Scientist: The site on this CdiI immunity protein domain-containing protein from Actinomycetes mixes greasy side chains with charges of both signs. How does a nanobody cover the former without stranding the latter?

The target: MIRDQVREFVRLGCPLPSEQDNSEEGDEAFDEMERALHAIEKPVTDEEARLLVTCFGDDDCFGLAWTLLHLVESAPSPVVTSRPADDANTWISRLWMRYQNSLAG

The starting nanobody, numbered sequentially rather than by an antibody scheme: QVQLVESGGGLVQAGGSLRLSCAASGSESDGLMEGWYRQAPGKQRELVAAILLTADTFYADSVKGRFTLSRDNAKNTVYLQMNSLKPEDTAVYYCNVGLGANYWGQGTQVTVSS

Structure prediction before any mutation:
């Protein structure tokens, strides 16, 4: 089951916009999306993490991609359990590497 | 590598229907969901519908009740049935497998005339 707070963020910010977006109307949409992302309470469920991982964009999105990454990592199980392709999204590769590093400790 | 081929787009009158197809290939395509995004000119890409691994289906509010996502596992193909189309549905439609935000093909154009 996917909670309403997660569904609302996905409606607004999947995928996250690029830092290169400079539309004037985009500022209000961006603020609404940012509030929706921050409203998601940790931990997320495994099901929610699988949906959220689809929302990574091409860059840091003014830090929101890190917020999203930490939400995904709050799930009980890791989402990315196999080594991603070399040309996979940077954030998917980061999830993989951070999970691998957590196992070494 | 994952290869995604979208098809089924076209020009249709408002109120009409189209069925989009997405065939996925590649040994590394074990994505976490399969779904459709769309992008209208001058707008950001948005998630339209997704099948999650637990068979839950997500629909954007703007298409809920009009679009139906389905999967044919034998053909490794995802379909988007679009009914009661509106001019606002005009966009390029892209399929994606969830792990490949960098794997966007050319998409398939859907144009809904009034």
């Amino acid at each position: 089951m996917i909670r309403d707070q997660v569904r609302e963020f996905v409606r607004l910010g999947c995928p996250l916009p690029s830092e290169q977006d400079n539309s004037e109307e985009g500022d209000e949409a961006f603020d609404e999306m940012e509030r929706a992302l921050h409203a998601i309470e940790k931990p997320v469920t495994d099901e929610e993490a699988r949906l959220l991982v689809t929302c990574f964009g091409d860059d840091d999105c003014f830090g929101l991609a890190w917020t999203l990454l930490h939400l995904v990592e709050s799930a009980p199980s890791p989402v990315v359990t196999s080594r991603p392709a070399d040309d996979a999204n940077t954030w998917i590769s980061r999830l993989w590497m951070r999970y691998q590093n957590s196992l070494a400790g | 590598q994952v290869q995604l081929v979208e098809s089924g787009g076209g020009l249709v009158q408002a109120g009409g229907s189209l069925r989009l197809s997405c065939a996925a290939s590649g040994s590394e395509s074990d994505g976490l969901m399969e779904g459709w995004y769309r992008q209208a000119p001058g707008k950001q890409r948005e998630l339209v519908a997704a099948i999650l691994l637990t068979a839950d289906t997500f629909y954007a509010d703007s298409v809920k009740g009009r679009f139906t996502l389905s999967r044919d596992n034998a053909k490794n193909t995802v379909y988007l049935q679009m009914n009661s189309l509106k001019p606002e549905d005009t966009a390029v439609y892209y399929c994606n497998v969830g792990l490949g935000a960098n794997y966007w093909g050319q998409g398939t154009q859907v144009t809904v005339s009034s």

Colleague: Every structure and effect here is predicted, and none rests on measured binding.

Scientist: The binder's Phe58, in CDR2, rests on the target's Arg7 and Val10. What does F58R do to engagement?

Colleague: It probably weakens it. No reliable pose emerges, perhaps because a positive charge replaces an aromatic ring beside Arg7.

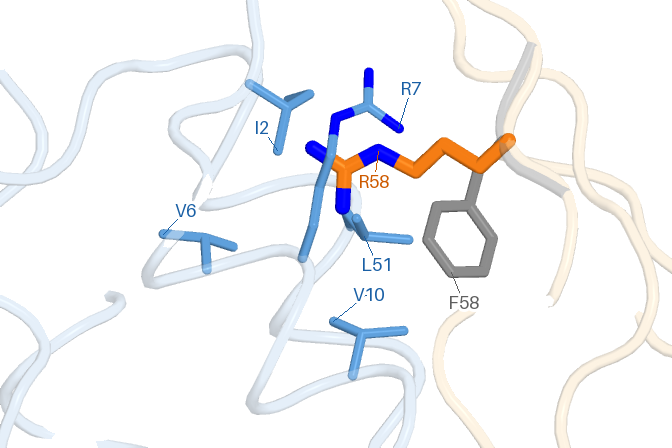
F58R near the target's Arg7, Val10 and Leu51, with the old side chain gray, the new one orange and target residues blue. The close-ups each come from a single predicted structure, whose polar contacts are dashed; the description keeps to bonds found in a majority of the models.

Scientist: Leu32, in CDR1, leans on the target's Val79. Is L32S likely to harm binding?

Colleague: No, it is likely neutral, and the starting design stays. Serine makes no lasting contact, so the Val79 interaction seems to contribute little.

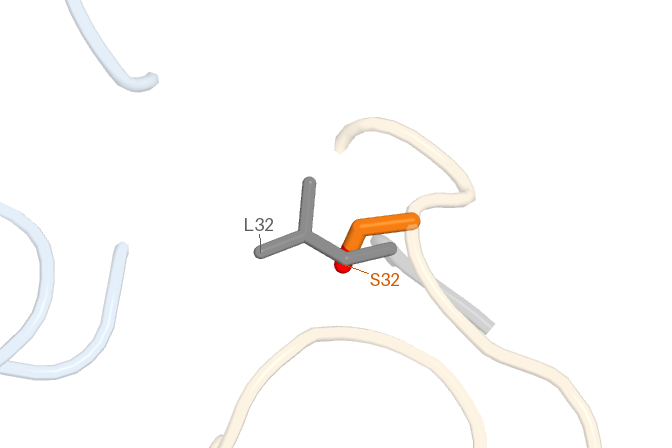
L32S, with no target residue close enough to draw.

Scientist: Good or bad for binding: M33Y, F58R and L99I? Met33 touches the target's Thr54, Phe58 its Arg7 and Val10, and CDR3's Leu99 its Ile92.

Colleague: Bad, by prediction, with no dependable pose. F58R fared poorly alone and could be explanation enough.

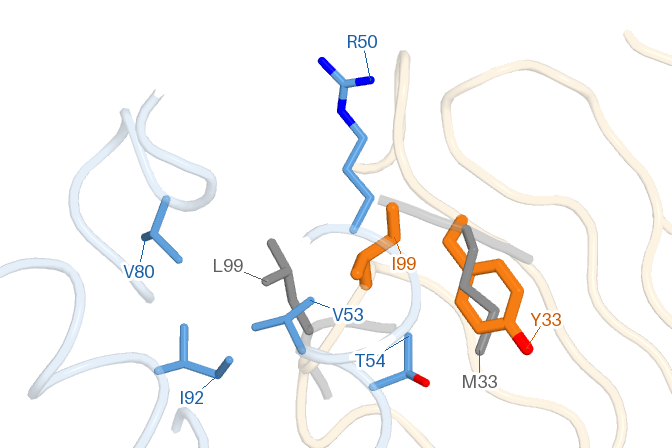
L99I and M33Y near the target's Val53, Thr54 and Ile92.

Scientist: Where does L32S with F58I land relative to the current lead? The old residues meet the target's Val79, and its Arg7 and Val10, respectively.

Colleague: Below it in the predictions, and its placement is uncertain. L32S alone was neutral, so suspicion falls on the branched isoleucine replacing a flat ring.

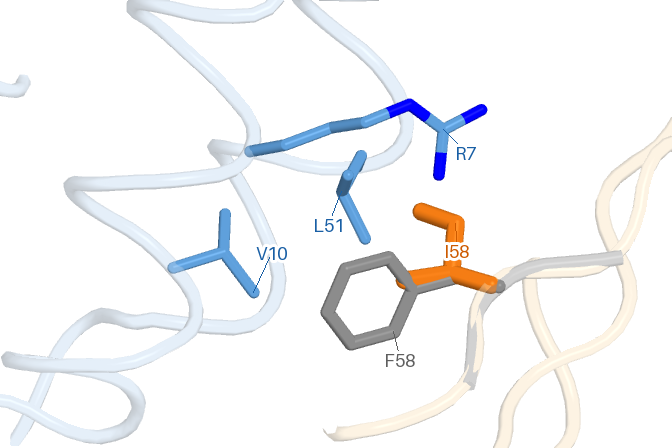
F58I near the target's Arg7, Val10 and Leu51.

Scientist: Would you expect F58L, at that same contact with Arg7 and Val10, to destabilise the complex?

Colleague: Yes, it likely does, and again no pose is convincing. Leucine is hydrophobic too, which suggests that the ring's size and shape matter.

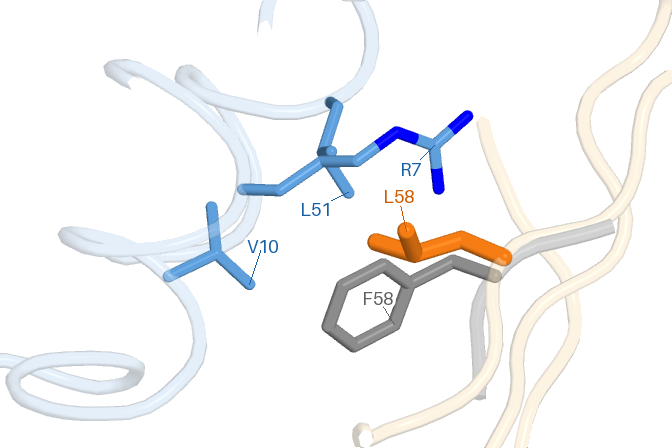
F58L near the target's Arg7, Val10 and Leu51.

Scientist: Should M33Q, T57E, F58I and Y103I keep, gain or lose binding? Met33 meets the target's Thr54, Thr57 has no regular partner, Phe58 covers Arg7 and Val10, and Tyr103 hydrogen-bonds to Asp87.

Colleague: The mutant is likely to lose binding, and cannot be placed reliably. Losing the ring at 58 or the tyrosine hydroxyl could each contribute.

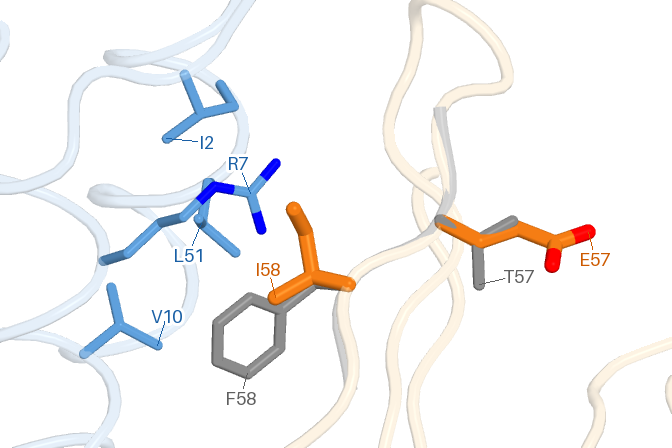
F58I and T57E near the target's Ile2, Arg7, Val10 and Leu51.

Scientist: The binder's own Thr54 grazes the target's Arg50, and Leu99 lies against Ile92. What do you predict for T54D with L99P?

Colleague: Probably stronger engagement, making this the current lead. Asp54 forms a salt bridge with Arg50, and Pro99 keeps the Ile92 contact while perhaps stiffening CDR3. The binder's Asp61 also pairs with Arg7, and Ala101 and Trp104 reach Pro15. Leu32 leaves Val79, and Asp56 no longer crowds the like-charged Glu47. Neither substitution can claim sole credit.

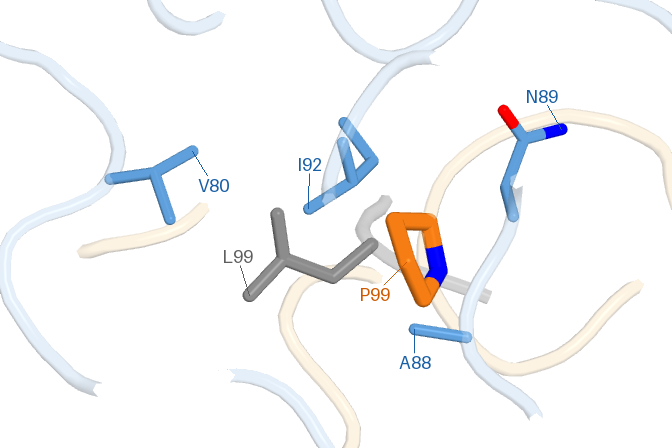
L99P near the target's Val80, Ala88, Asn89 and Ile92.

Scientist: Phe58 now sits on the target's Val10 and Leu51. Is F58Y likely to be harmful?

Colleague: No, likely beneficial, and it is carried forward. Tyr58 keeps both contacts, while Pro99 gains the target's Val53 and Trp104 loses Pro15. Retaining the ring plausibly preserves the fit, but the contacts don't explain the hydroxyl's advantage.

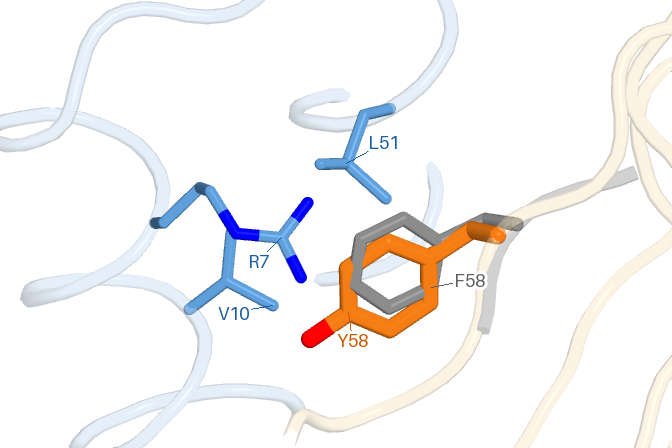
F58Y near the target's Arg7, Val10 and Leu51.

Scientist: Asn102, in CDR3, rests against the target's Asn89. Is N102Q good or bad?

Colleague: Predicted to be bad. Gln102 only brushes the target's Asp58, and Pro99 loses Val53. The longer side chain may fit this loop less well.

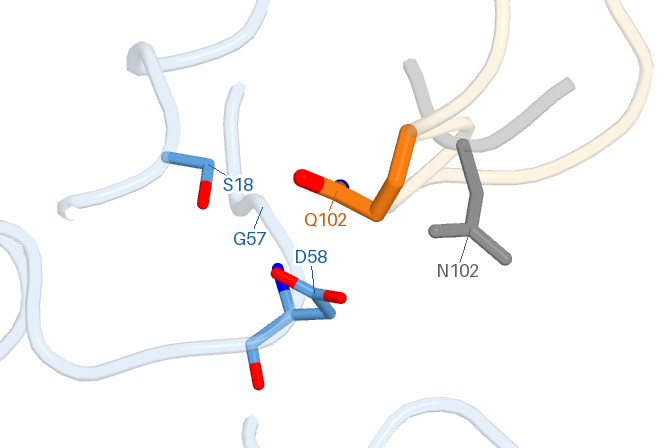
N102Q near the target's Ser18, Gly57 and Asp58.

Scientist: Where do M33H, D54E and G100I land together? Met33 touches the target's Thr54, Asp54 pairs with Arg50, and Gly100 skims Asn89 and Ile92.

Colleague: On par in the predictions, so the current lead stays. His33 keeps Thr54, Glu54 contacts Arg50 without a salt bridge, Ile100 grazes Asn89, and Pro99 loses Val53. That salt bridge may be dispensable, unless another substitution compensates.

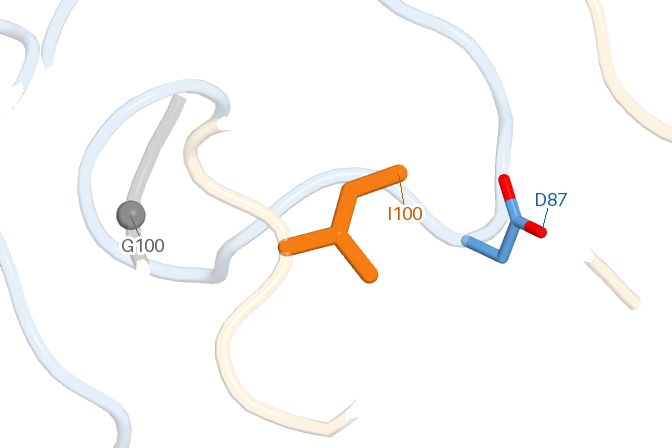
G100I near the target's Asp87.

Scientist: Would Y58L, P99V and N102R destabilise the complex? Tyr58 covers the target's Val10 and Leu51, Pro99 its Val53 and Ile92, and Asn102 its Asn89.

Colleague: Yes, the predicted loss is large, with no trustworthy pose. Leucine at 58 was unfavorable before, though both CDR3 changes could add to the damage.

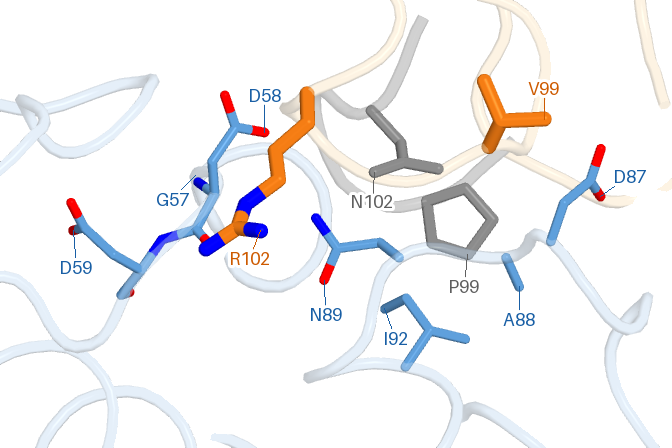
N102R and P99V near the target's Asp58, Asn89 and Ile92.

Scientist: Ser29 and Gly31 in CDR1 and Gly98 in CDR3 have no steady hold on the target. Do S29D, G31A and G98D keep, gain or lose binding?

Colleague: They likely gain binding, and all are retained. The new residues make no lasting contact either, but Leu32 reaches the target's Val53 and Gly100 forms a backbone hydrogen bond with its Phe56. Replacing flexible glycines may shape the loops.

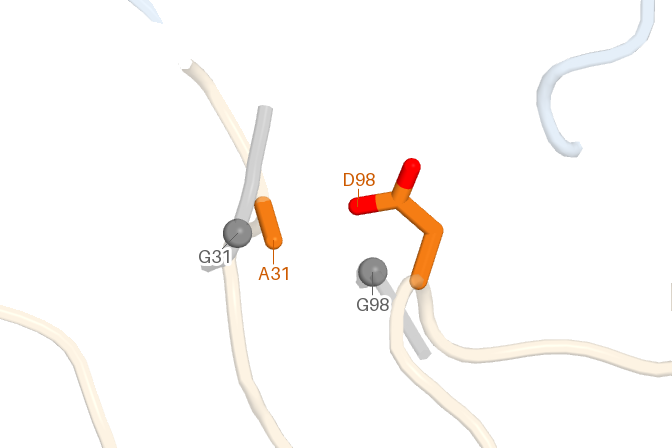
G98D and G31A, with no target residue close enough to draw.

Scientist: Ala101 now just grazes the target's Asn89. What follows from A101S?

Colleague: Probably weaker engagement. Serine grazes Asn89 too, but Leu32 loses Val53, Tyr37 loses Cys14, and Asp56 loses a salt bridge with Arg50. The binder may shift, though the local contact doesn't show why.

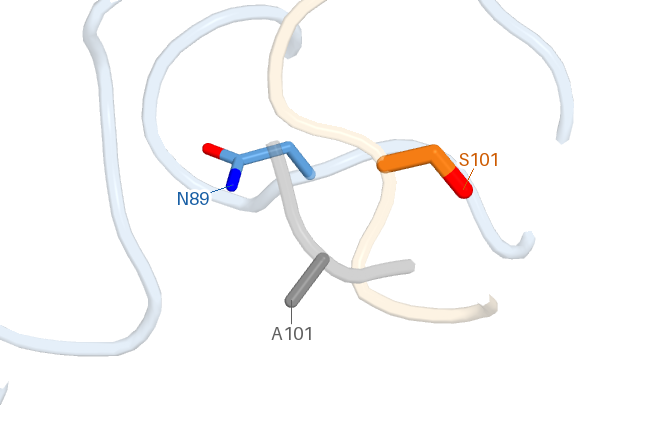
A101S near the target's Asn89.

Scientist: Are D30G, L32F, D56F and Y58F likely to be harmful? Asp30 has no steady partner, Leu32 touches the target's Val53 and Ile92, Asp56 pairs with Arg50 near Glu47, and Tyr58 covers Val10 and Leu51.

Colleague: Yes, likely very harmful. Gly30 stays free, Phe32 adds Val80, Phe56 meets Ile2 and Glu47, and Phe58 keeps its partners. Leu52 trades Leu51 for Arg50, Leu53 loses its packing on Arg50, and Arg45 leaves Pro15. Losing Asp56's salt bridge and reversing the favorable F58Y are both plausible causes.

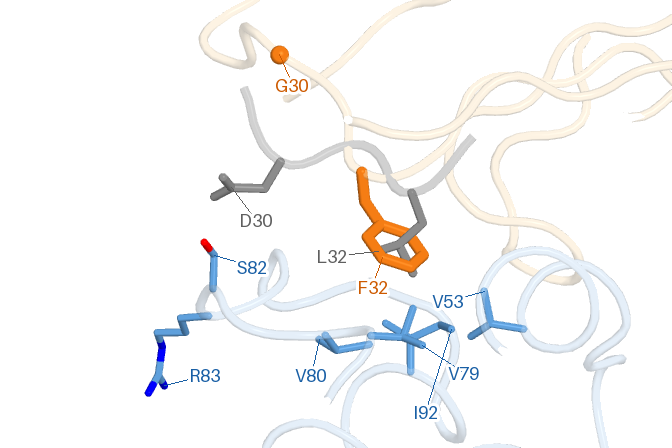
L32F and D30G near the target's Val53, Val80 and Ile92.

Scientist: Good or bad: L53G, A101S and N102G? Leu53 lies against the target's Arg50 and hydrogen-bonds to it through its backbone, Ala101 skims Asn89, and Asn102 now lacks a steady partner.

Colleague: Very bad, as modelled. Gly53 lets go, Ser101 still skims Asn89, and Gly102 brushes the target's Asp58. Leu32 loses Val53, Arg45 loses Pro15, and Asp54 loses its salt bridge. A101S was unfavorable alone, and the glycines may loosen the loops further.

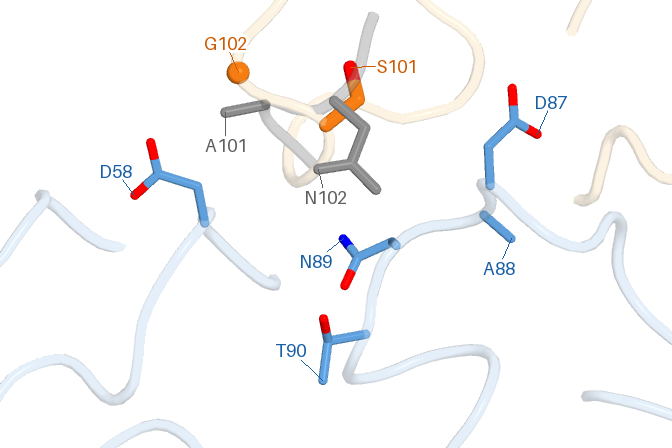
N102G and A101S near the target's Asp58, Asp87 and Asn89.

Scientist: Where does the mutant with M33H, L53M, Y58E and N102A land? Met33 meets the target's Thr54, Leu53 its Arg50, and Tyr58 its Val10 and Leu51, while Asn102 is unpartnered.

Colleague: Far below the current lead in the predictions, without a credible pose. A carboxylate replacing the ring on that hydrophobic patch is the likeliest cause, although it isn't isolated.

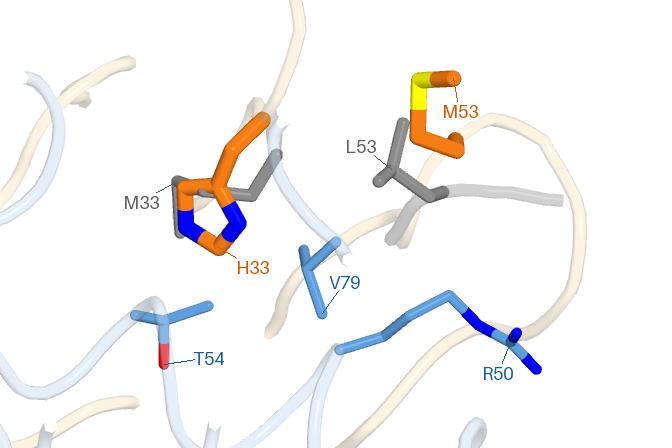
L53M and M33H near the target's Arg50, Thr54 and Val79.

Scientist: Would E28I, M33A, D54Q and A55G destabilise the complex? Glu28 and Ala55 make no steady contact, Met33 touches the target's Thr54, and Asp54 pairs with Arg50.

Colleague: No, it is likely stabilised, and this becomes the current lead. Ile28 and Gly55 remain unpartnered, Ala33 only grazes Thr54, and Gln54 lies against Arg50 without a salt bridge. The contacts don't explain the gain.

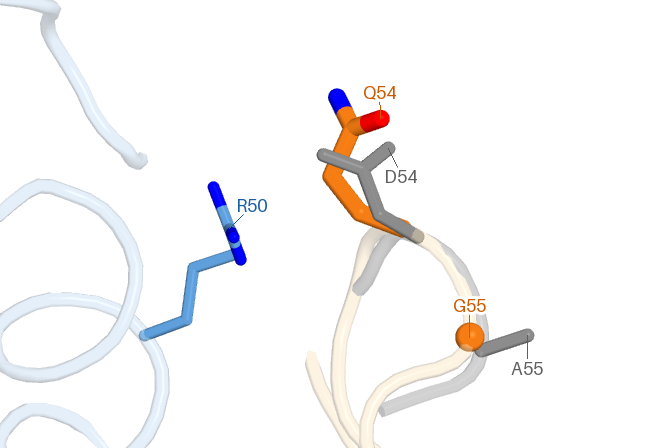
D54Q and A55G near the target's Arg50.

Scientist: Leu53 and Gln54 both rest on the target's Arg50, with Leu53 also hydrogen-bonded through its backbone. Do L53G and Q54D keep, gain or lose binding?

Colleague: They likely keep it, and the current lead stands. Gly53 hardly touches Arg50, and Asp54 regains its salt bridge as Asp56 loses its own. One aspartate may simply stand in for the other.

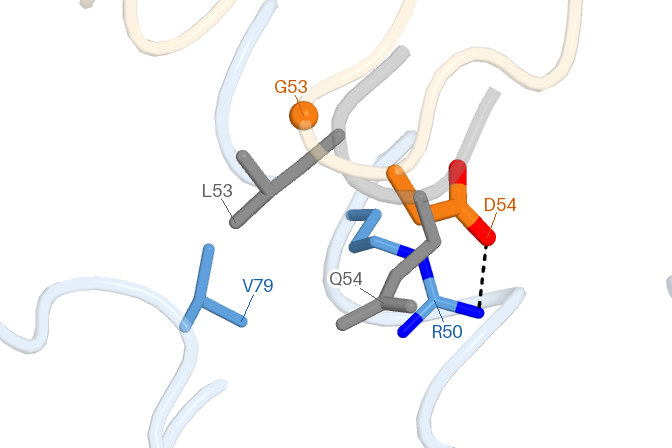
L53G and Q54D near the target's Arg50 and Val79.

Scientist: Which design comes out best overall?

Colleague: The one carrying E28I, S29D, G31A, M33A, T54Q, A55G, F58Y, G98D and L99P. It is predicted to bind far better than the start, with a confidently modelled interface.

Its sequence: QVQLVESGGGLVQAGGSLRLSCAASGSIDDALAEGWYRQAPGKQRELVAAILLQGDTYYADSVKGRFTLSRDNAKNTVYLQMNSLKPEDTAVYYCNVDPGANYWGQGTQVTVSS

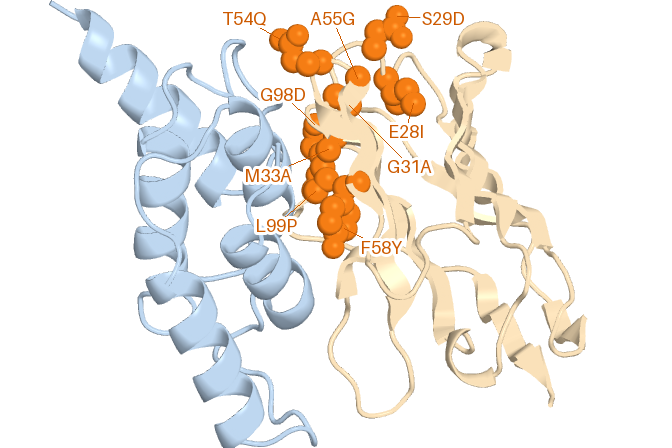
The whole final complex, with the target pale blue, the binder pale orange and side chains that differ from the start as orange spheres.

Scientist: So what does this target want from a binder?

Colleague: The predictions favor an aromatic ring at binder position 58, preferably tyrosine, over the target's Val10 and Leu51. They favor a CDR2 that packs around Arg50 with Leu52, Leu53 and Gln54 and supplies a carboxylate, here Asp56, while framework Asp61 answers Arg7.

In the model, framework Tyr37, Arg45 and Leu47 cover the target's Cys14 and Pro15 region. Leu32 meets Val80 and Ile92, Pro99 meets the target's Thr54, and Tyr103 hydrogen-bonds to Asp87. Position 33 appears not to need bulk.

The predictions argue against aliphatic or charged residues at 58, serine at 101 and glutamine at 102. Less certainly, since it came with other substitutions, they also disfavor trading Asp56 for a hydrophobic ring.